# Mutating a minibinder against a phage tail assembly protein

A single tyrosine stood out among the aliphatic and charged side chains of this binding site, a largely helical surface on a phage tail assembly protein from Lachnoanaerobaculum. All structures and binding effects described here were model predictions, and experiments might show otherwise.

Target sequence: MIGEKMSKELEKDIEVVEKNDTAVIVFDEPYKWEGKEYTSVDISNMKNLKGIDLIESLDNGNGLSTSVNGEYNIKTIMSLVSRATGIPVEFFEYLPIKEVIKIKYKAIRFL

Starting minibinder, 87 residues: SARVRETMRRIRRLARRVARLWRIVQAAGRGGAFSKDKALRLLRRLEIVLQSTYYGNDGALSDPDARALFESVLAEIERNTAAIRAS

A model of the two together, with the target as the first chain:
Amino acid sequence: MIGEKMSKELEKDIEVVEKNDTAVIVFDEPYKWEGKEYTSVDISNMKNLKGIDLIESLDNGNGLSTSVNGEYNIKTIMSLVSRATGIPVEFFEYLPIKEVIKIKYKAIRFL
Amino acid sequence: SARVRETMRRIRRLARRVARLWRIVQAAGRGGAFSKDKALRLLRRLEIVLQSTYYGNDGALSDPDARALFESVLAEIERNTAAIRAS
């Protein structure tokens, strides 16, 4: 079927676009945290997170509601990023808001 | 700047995939191998990459042309999603 061939080609093209989307967030200005400067963070290890990481990140809400269908709140997302990077969640809590937003939209791709 | 131009180039490529997906959906009609669920899933995947691409570049966030391009493509994805759900 003609639509079947075109669909497979498109799906392949979408996969390529997804793979080329970087998992490195470059900060607008160097970020100083505990005596060190950071210019970027690489969240690519999010691909290795497991179900337990999500379960425990949702539980960290400590009475907070989960987000709407198919979306997780920012606290859960940063907890997952923290688990993936080995960087304490407090690092992300003190980042400028625009850097947190960049991280959020890159992180969603893995969920 | 070069980074903003690259971001806009990537968004335009995403727009072309959105347009291709829509053409496939229209051509497949009710009897094609391309289900409603698959189309919606692919649109969601394209939307995620669009948002990652746009929000991942500080220069693009403050560039009016990049914002207009992003909003146009996002609106097209949303319109196509709604049309598929209604079909």
């Amino acid at each position: 079927m003609i639509g079947e061939k075109m669909s497979k080609e498109l799906e392949k093209d979408i996969e390529v676009v997804e793979k080329n989307d970087t998992a490195v967030i470059v900060f607008d200005e160097p970020y100083k945290w505990e005596g060190k400067e950071y210019t970027s963070v690489d969240i690519s290890n999010m691909k290795n997170l497991k179900g337990i990481d999500l379960i425990e990140s949702l539980d960290n809400g400590n009475g907070l509601s989960t987000s709407v269908n198919g979306e997780y709140n920012i606290k859960t997302i940063m907890s997952l990023v923290s688990r993936a990077t080995g960087i304490p969640v407090e690092f992300f809590e003190y980042l400028p808001i625009k850097e947190v937003i960049k991280i959020k939209y890159k992180a969603i791709r893995f969920l | 700047s070069a980074r903003v131009r690259e971001t806009m180039r990537r968004i335009r490529r995403l727009a072309r995939r959105v347009a291709r997906l829509w053409r496939i959906v229209q051509a497949a009609g009710r009897g094609g191998a391309f289900s409603k669920d698959k189309a919606l899933r692919l649109l969601r995947r394209l939307e995620i990459v669009l948002q990652s691409t746009y929000y991942g570049n500080d220069g693009a966030l403050s560039d009016p042309d990049a914002r207009a391009l992003f909003e146009s493509v996002l609106a097209e994805i949303e319109r196509n999603t709604a049309a598929i759900r209604a079909s």

Target residues are always identified as such below, and all others belong to the binder. Initially, the binder's first two helices lay against target L10, I14 and V17. Helix 2 continued across target Y105, the tyrosine, while helix 3 reached target D28 and K102. Each step mutated the current lead, the best design up to that point, and was judged against it.

## Step 1: I24L+A33V

Predicted affinity fell sharply with I24L+A33V. In helix 1, I24 had rested on target M6 and L10, while A33 in the following loop touched target E4. The mutant could not be placed reliably, leaving no new contacts to interpret, and the starting design stayed.

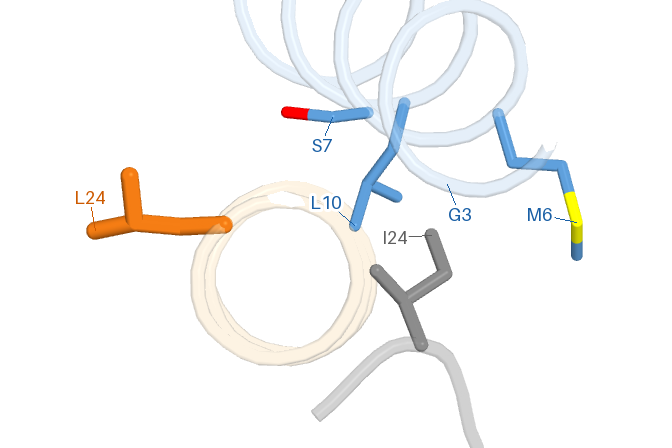
I24L overlaid on the earlier pose, with the old side chain gray, the new one orange, and target G3, M6, S7 and L10 blue. The close-ups each come from a single predicted structure, whose polar contacts are dashed; the description keeps to bonds found in a majority of the models.

## Step 2: L46F+Y55D

The L46F+Y55D mutant was much less likely to bind, by the model. Both positions lay in helix 2, L46 against target I14 and Y55 against target Y105. Phenylalanine may have crowded the first contact, and aspartate offered little surface for an aromatic ring, but without a dependable pose both ideas remained guesses.

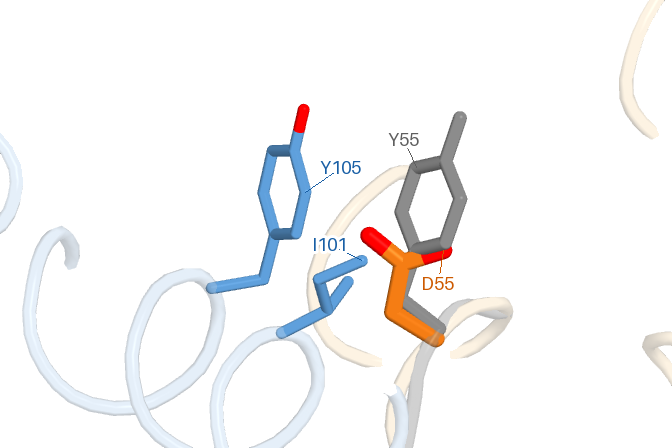
Y55D superimposed on the earlier pose beside target I101 and Y105.

## Step 3: I24L+V49L

I24L+V49L was predicted to be neutral and was not kept. L24 still met target M6 and L10, and L49 in helix 2 covered target V17 and E18 as valine had. Nearby, R17 gained a salt bridge to target D13 and A33 left target E4. These exchanges between similar aliphatic side chains appeared tolerable, at least together.

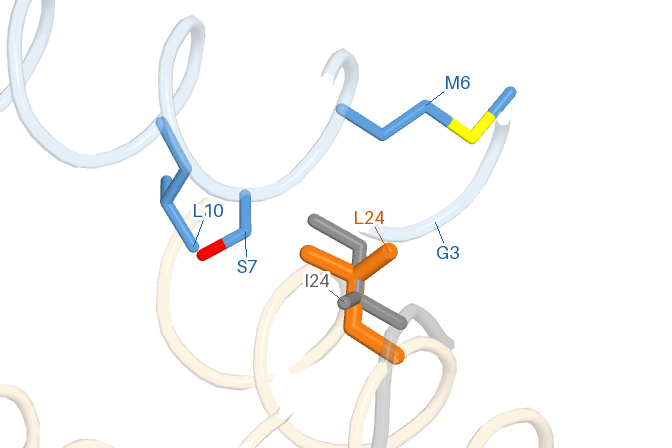
I24L with target G3, M6, S7 and L10.

## Step 4: L21F+V49M+Y55Q

With L21F+V49M+Y55Q, the design was predicted to bind far more weakly. L21 in helix 1 had contacted target L10, V49 target V17 and E18, and Y55 target Y105. Enlarging two side chains while replacing a ring with a polar amide might have spoiled the fit, but the modelled complex was too uncertain to tell.

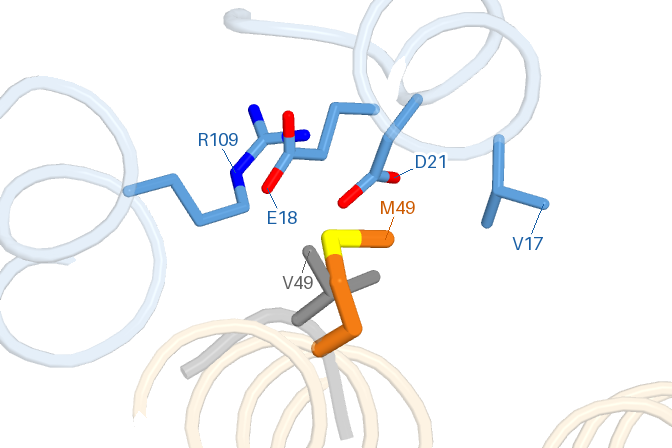
V49M with target V17, E18, D21 and R109.

## Step 5: A33V

A33V alone was predicted to be strongly deleterious. Alanine had touched target E4, whereas the valine mutant had no trustworthy placement. This mutation could therefore have accounted for the loss in step 1, although the contacts did not reveal why.

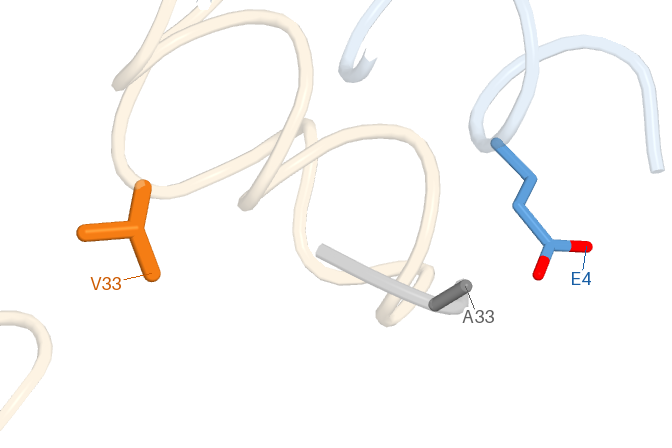
A33V laid onto the earlier pose next to target E4.

## Step 6: I48W+T53G+Y55L

Predicted affinity was far lower for I48W+T53G+Y55L, all in helix 2. I48 had lain against target I108 and R109, and Y55 against target Y105, but neither replacement held a consistent contact. Position 53 only grazed target D21 before and after. The binder shifted, separating Q51 from target Y105 and breaking the hydrogen bond from S52 to target K106. Tryptophan's bulk, glycine's tendency to loosen helices and the missing tyrosine ring could each have contributed.

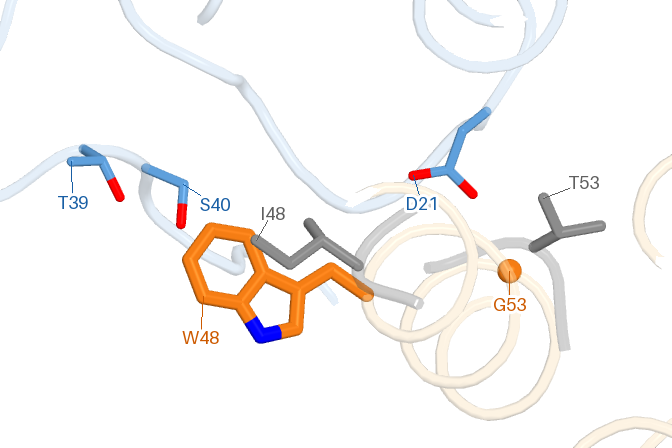
I48W and T53G with target D21, T39 and S40, the old binder superimposed on the new pose.

## Step 7: S87Q

S87Q made binding much less likely, by the model. The C-terminal serine had no lasting contact with the target, yet the glutamine mutant could not be positioned with confidence. Contacts did not explain this. The starting pose may have been marginal, a reason for caution in reading chemistry into the other losses so far.

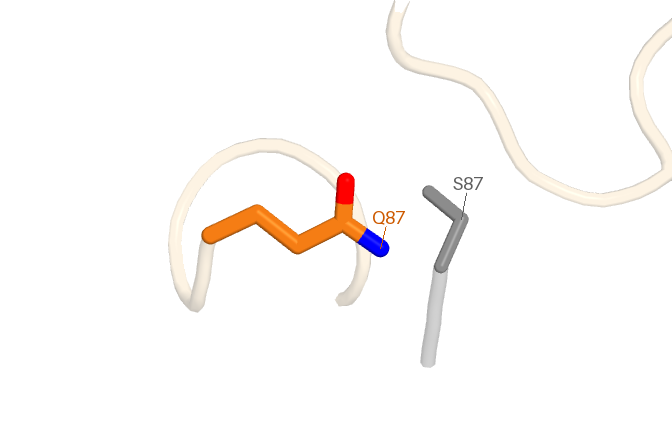
S87Q overlaid on the earlier pose, with no target residue near enough to draw.

## Step 8: R10E+R20N+L42V

R10E+R20N+L42V caused a large fall in predicted affinity. In helix 1, R10 had skimmed target N20 and D21, while R20 lay on target L10 and paired with target D13. L42 in helix 2 had covered target E11 and I14. No reliable pose emerged, but removing positive charge beside an acidic helix and shortening a packing side chain were both plausible costs.

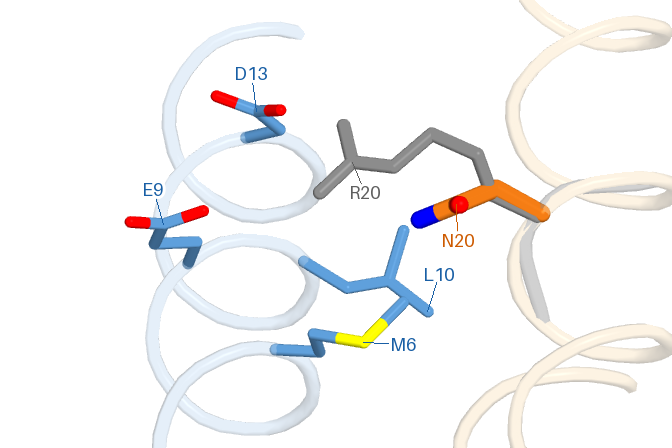
R20N placed on the earlier pose with target M6, E9, L10 and D13.

## Step 9: A33V+L61W

Predicted affinity rose with A33V+L61W, which became the current lead. V33 touched target E4 just as alanine had. In helix 3, however, L61 had made no persistent contact, and W61 now reached target K98 and I101. Y55 also settled against target I101.

Because A33V alone had been unfavorable, the gain pointed to tryptophan. Its broad ring probably bridged a gap that leucine could not, covering the isoleucine and the hydrocarbon stem of the lysine.

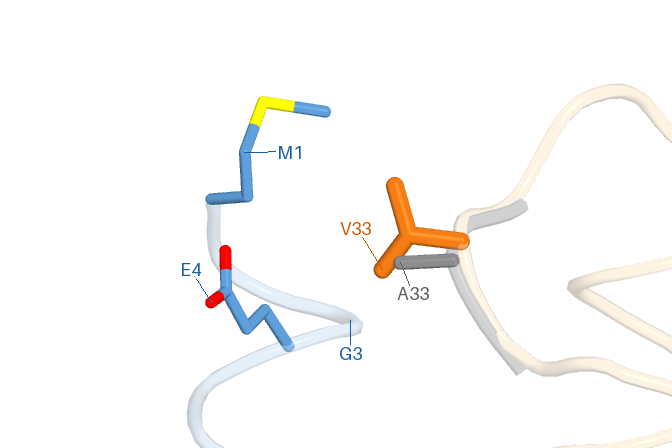
A33V with target M1, G3 and E4.

## Step 10: L21Q+K38E+Y55I

L21Q+K38E+Y55I left predicted affinity about the same and was not adopted. Position 21 switched from target L10 to target M6. In helix 2, K38E turned a salt bridge with target E11 into a meeting of like charges, and I55 kept target Y105 but lost target I101. New packing by I11 on target V17, and by L14 on target D13 and I14, may have compensated.

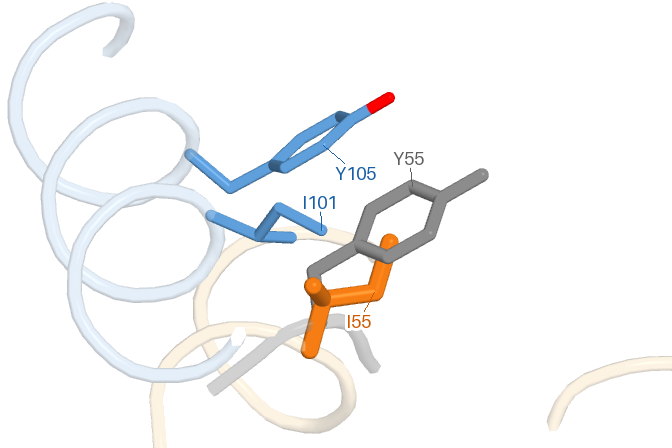
Y55I with target I101 and Y105.

## Step 11: I48V+Q51S+D58R

The I48V+Q51S+D58R design was predicted to bind much more weakly. V48 still met target I108 and R109, and S51 still met target Y105, though both were smaller than before. D58 had formed a salt bridge with target K102 while lying close to the acidic target D28. Arginine reversed the conflict, pairing with target D28 but approaching the positive target K98. Either thinner packing or this new repulsion could have been responsible.

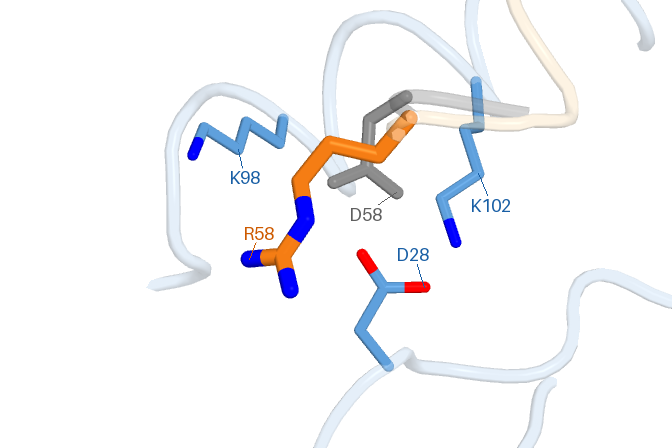
D58R with target D28, K98 and K102.

## Step 12: D58S

D58S was predicted to be beneficial and joined the current lead. Serine gave up the salt bridge to target K102, but replaced the like-charge encounter with target D28 by a hydrogen bond. Since the target presented both charges here, a small neutral hydroxyl probably fitted better than either charged side chain, each of which repelled one neighbor while attracting another.

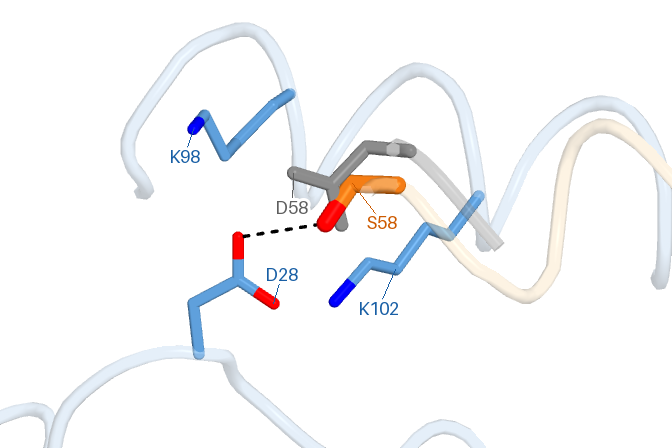
D58S with target D28, K98 and K102.

## Step 13: L46A+G56I

Predicted affinity dropped steeply for L46A+G56I. Alanine scarcely reached target I14, which L46 had covered. Farther along helix 2, glycine had only brushed target K102 and K106, and isoleucine now pressed on the latter. Despite some new contacts elsewhere, R20 and I24 both left target L10, and R20 lost its salt bridge to target D13. Removing bulk at one point and adding it at another may have unsettled the helices' fit.

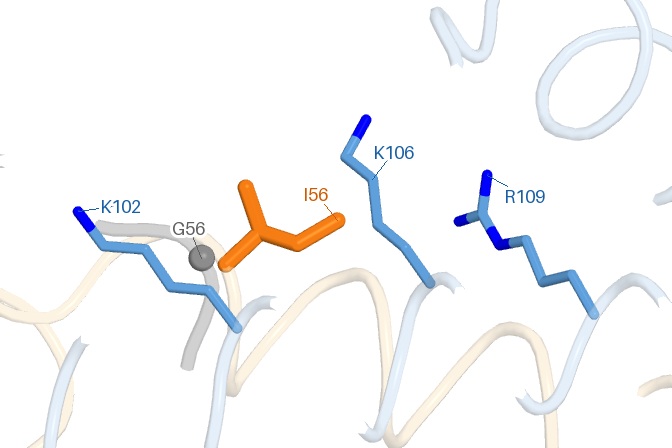
G56I with target K102, K106 and R109.

## Step 14: R20A+S58D+W61I

R20A+S58D+W61I was predicted to be highly deleterious. A20 lost the salt bridge to target D13 and most of the contact with target L10. D58 regained target K102 along with the repulsion from target D28, and I61 failed to hold target K98 and I101. The result agreed with steps 9 and 12, though the cost could not be divided among the mutations.

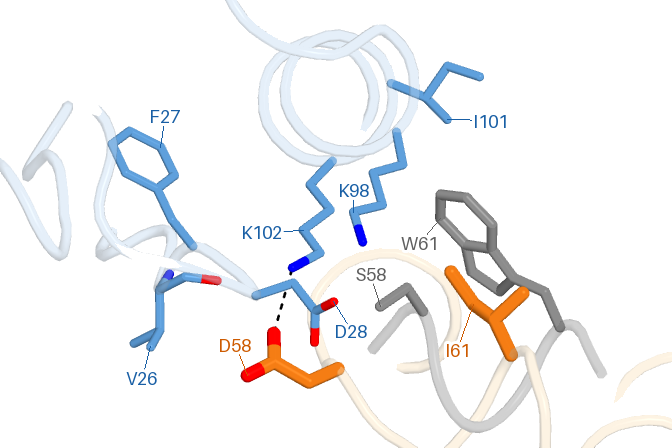
S58D and W61I with target V26, F27, D28, K98, I101 and K102.

## Step 15: F34P+V49S

Predicted affinity was essentially unchanged by F34P+V49S, so the current lead stood. In the loop, proline retained little of phenylalanine's contact with target S7, and S49 drew back from target V17 and E18. Meanwhile R10 gained a salt bridge to target D21. Either the lost packing mattered little or the new charge pair offset it.

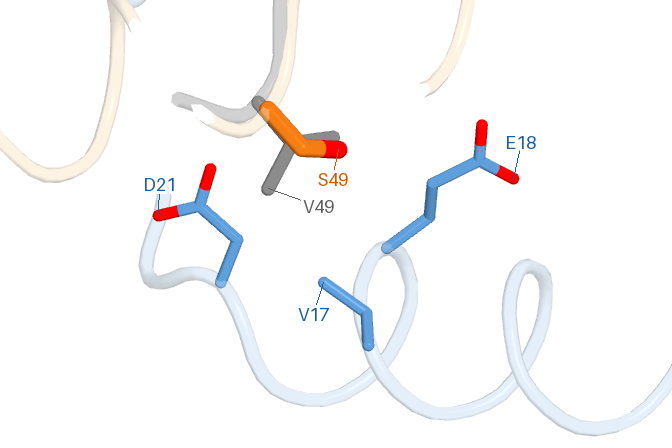
V49S with target V17, E18 and D21.

## Step 16: R17L+L21M+I48L

The R17L+L21M+I48L mutant was predicted to bind more tightly and became the current lead. In helix 1, R17 had rested on target L10 alone, whereas leucine spread across target L10, D13, I14 and V17. M21 kept target L10, and L48 kept target I108 and R109. R10 also gained a hydrogen bond to the backbone of target N20, and R13 met target V17.

Matching leucine to the hydrophobic face of the target helix was an appealing explanation, but none of these mutations was tested alone.

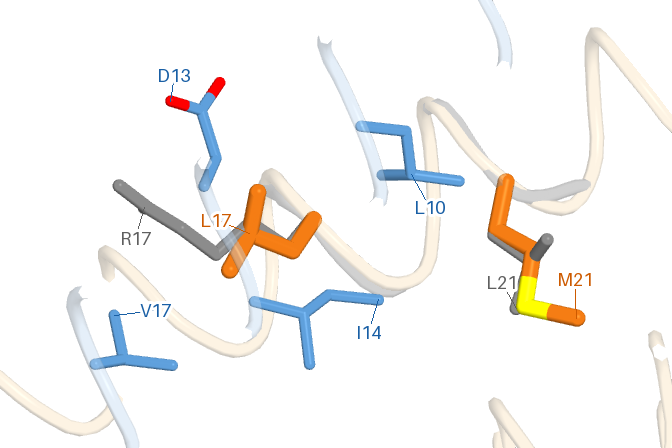
R17L and L21M with target L10, D13, I14 and V17.

## Step 17: L14H+K38Q+R45K

Predicted affinity was lower with L14H+K38Q+R45K. The more polar H14 hardly reached target V17, where leucine had packed. Q38 exchanged a salt bridge with target E11 for a hydrogen bond, and the shorter K45 in helix 2 lost arginine's salt bridge to target E18. L17 also withdrew from target D13 and I14, suggesting a general loosening along this target helix.

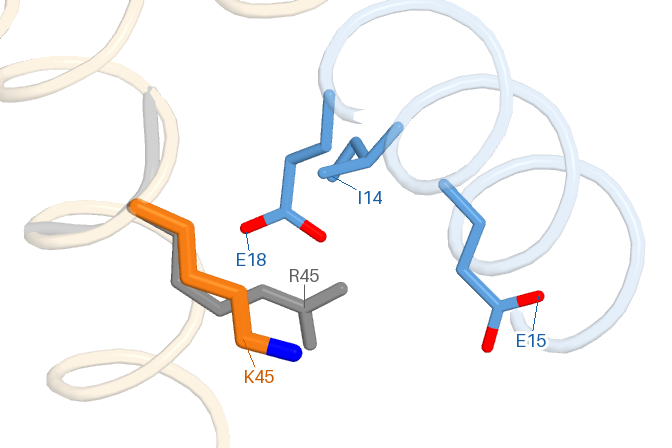
R45K with target I14, E15 and E18.

## Step 18: L42W+Y55W

By the model, L42W+Y55W was about as likely to bind as the current lead, which was retained. L42 had contacted target E11 and I14, while W42 covered target S7, L10 and I14 and formed a hydrogen bond to target E11. W55 met target I101 and Y105, as tyrosine had. However, L17 left target I14 and R10 lost its hydrogen bond to target N20, so the larger rings seemed mainly to redistribute contacts.

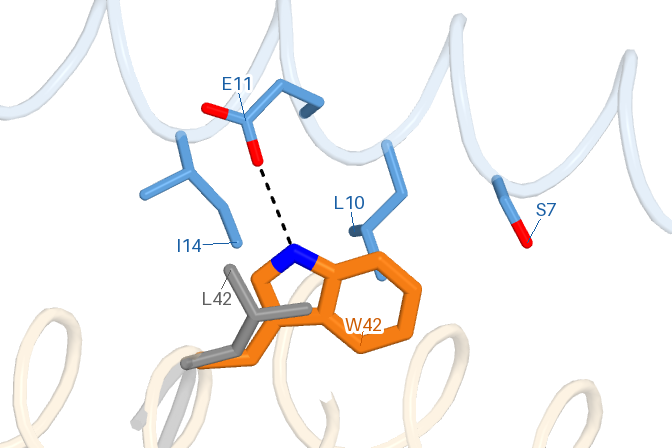
L42W with target S7, L10, E11 and I14.

## The final design and what this target wants

The best design came from step 16 and carried R17L+L21M+A33V+I48L+D58S+L61W. Its predicted affinity was far higher than at the start, and its interface was modelled with confidence.

Final sequence: SARVRETMRRIRRLARLVARMWRIVQAAGRGGVFSKDKALRLLRRLELVLQSTYYGNSGAWSDPDARALFESVLAEIERNTAAIRAS

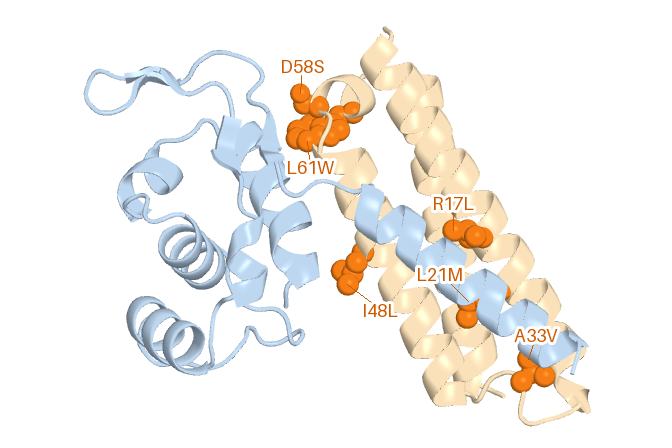
The whole final complex, with the target pale blue, the binder pale orange and side chains that differ from the start shown as orange spheres.

Along target L10, I14 and V17, the predictions favored a hydrophobic face, supplied by L14, L17, M21, I24, L42 and L46. Positive side chains bordered it, with R20, K38 and R45 pairing with target D13, E11 and E18, respectively. Positions 34 and 49 appeared more forgiving.

On the helix bearing target Y105, the favored design placed L48 against target I108 and R109, a hydrogen-bonding S52 at target K106, and Q51 and Y55 against the tyrosine itself. Isoleucine and tryptophan at position 55 were tolerated in combinations. The most clearly isolated preferences lay in helix 3: a large aromatic at 61 to reach target K98 and I101, and a small, neutral hydrogen-bond donor at 58 for target D28.

The predictions argued against charge at 58 and a smaller aliphatic residue at 61. More tentatively, since these mutations came only in groups, they also disfavored resizing L46, placing valine or tryptophan at 48, adding bulk at 56, and stripping several positive charges from beside the target's acidic helix.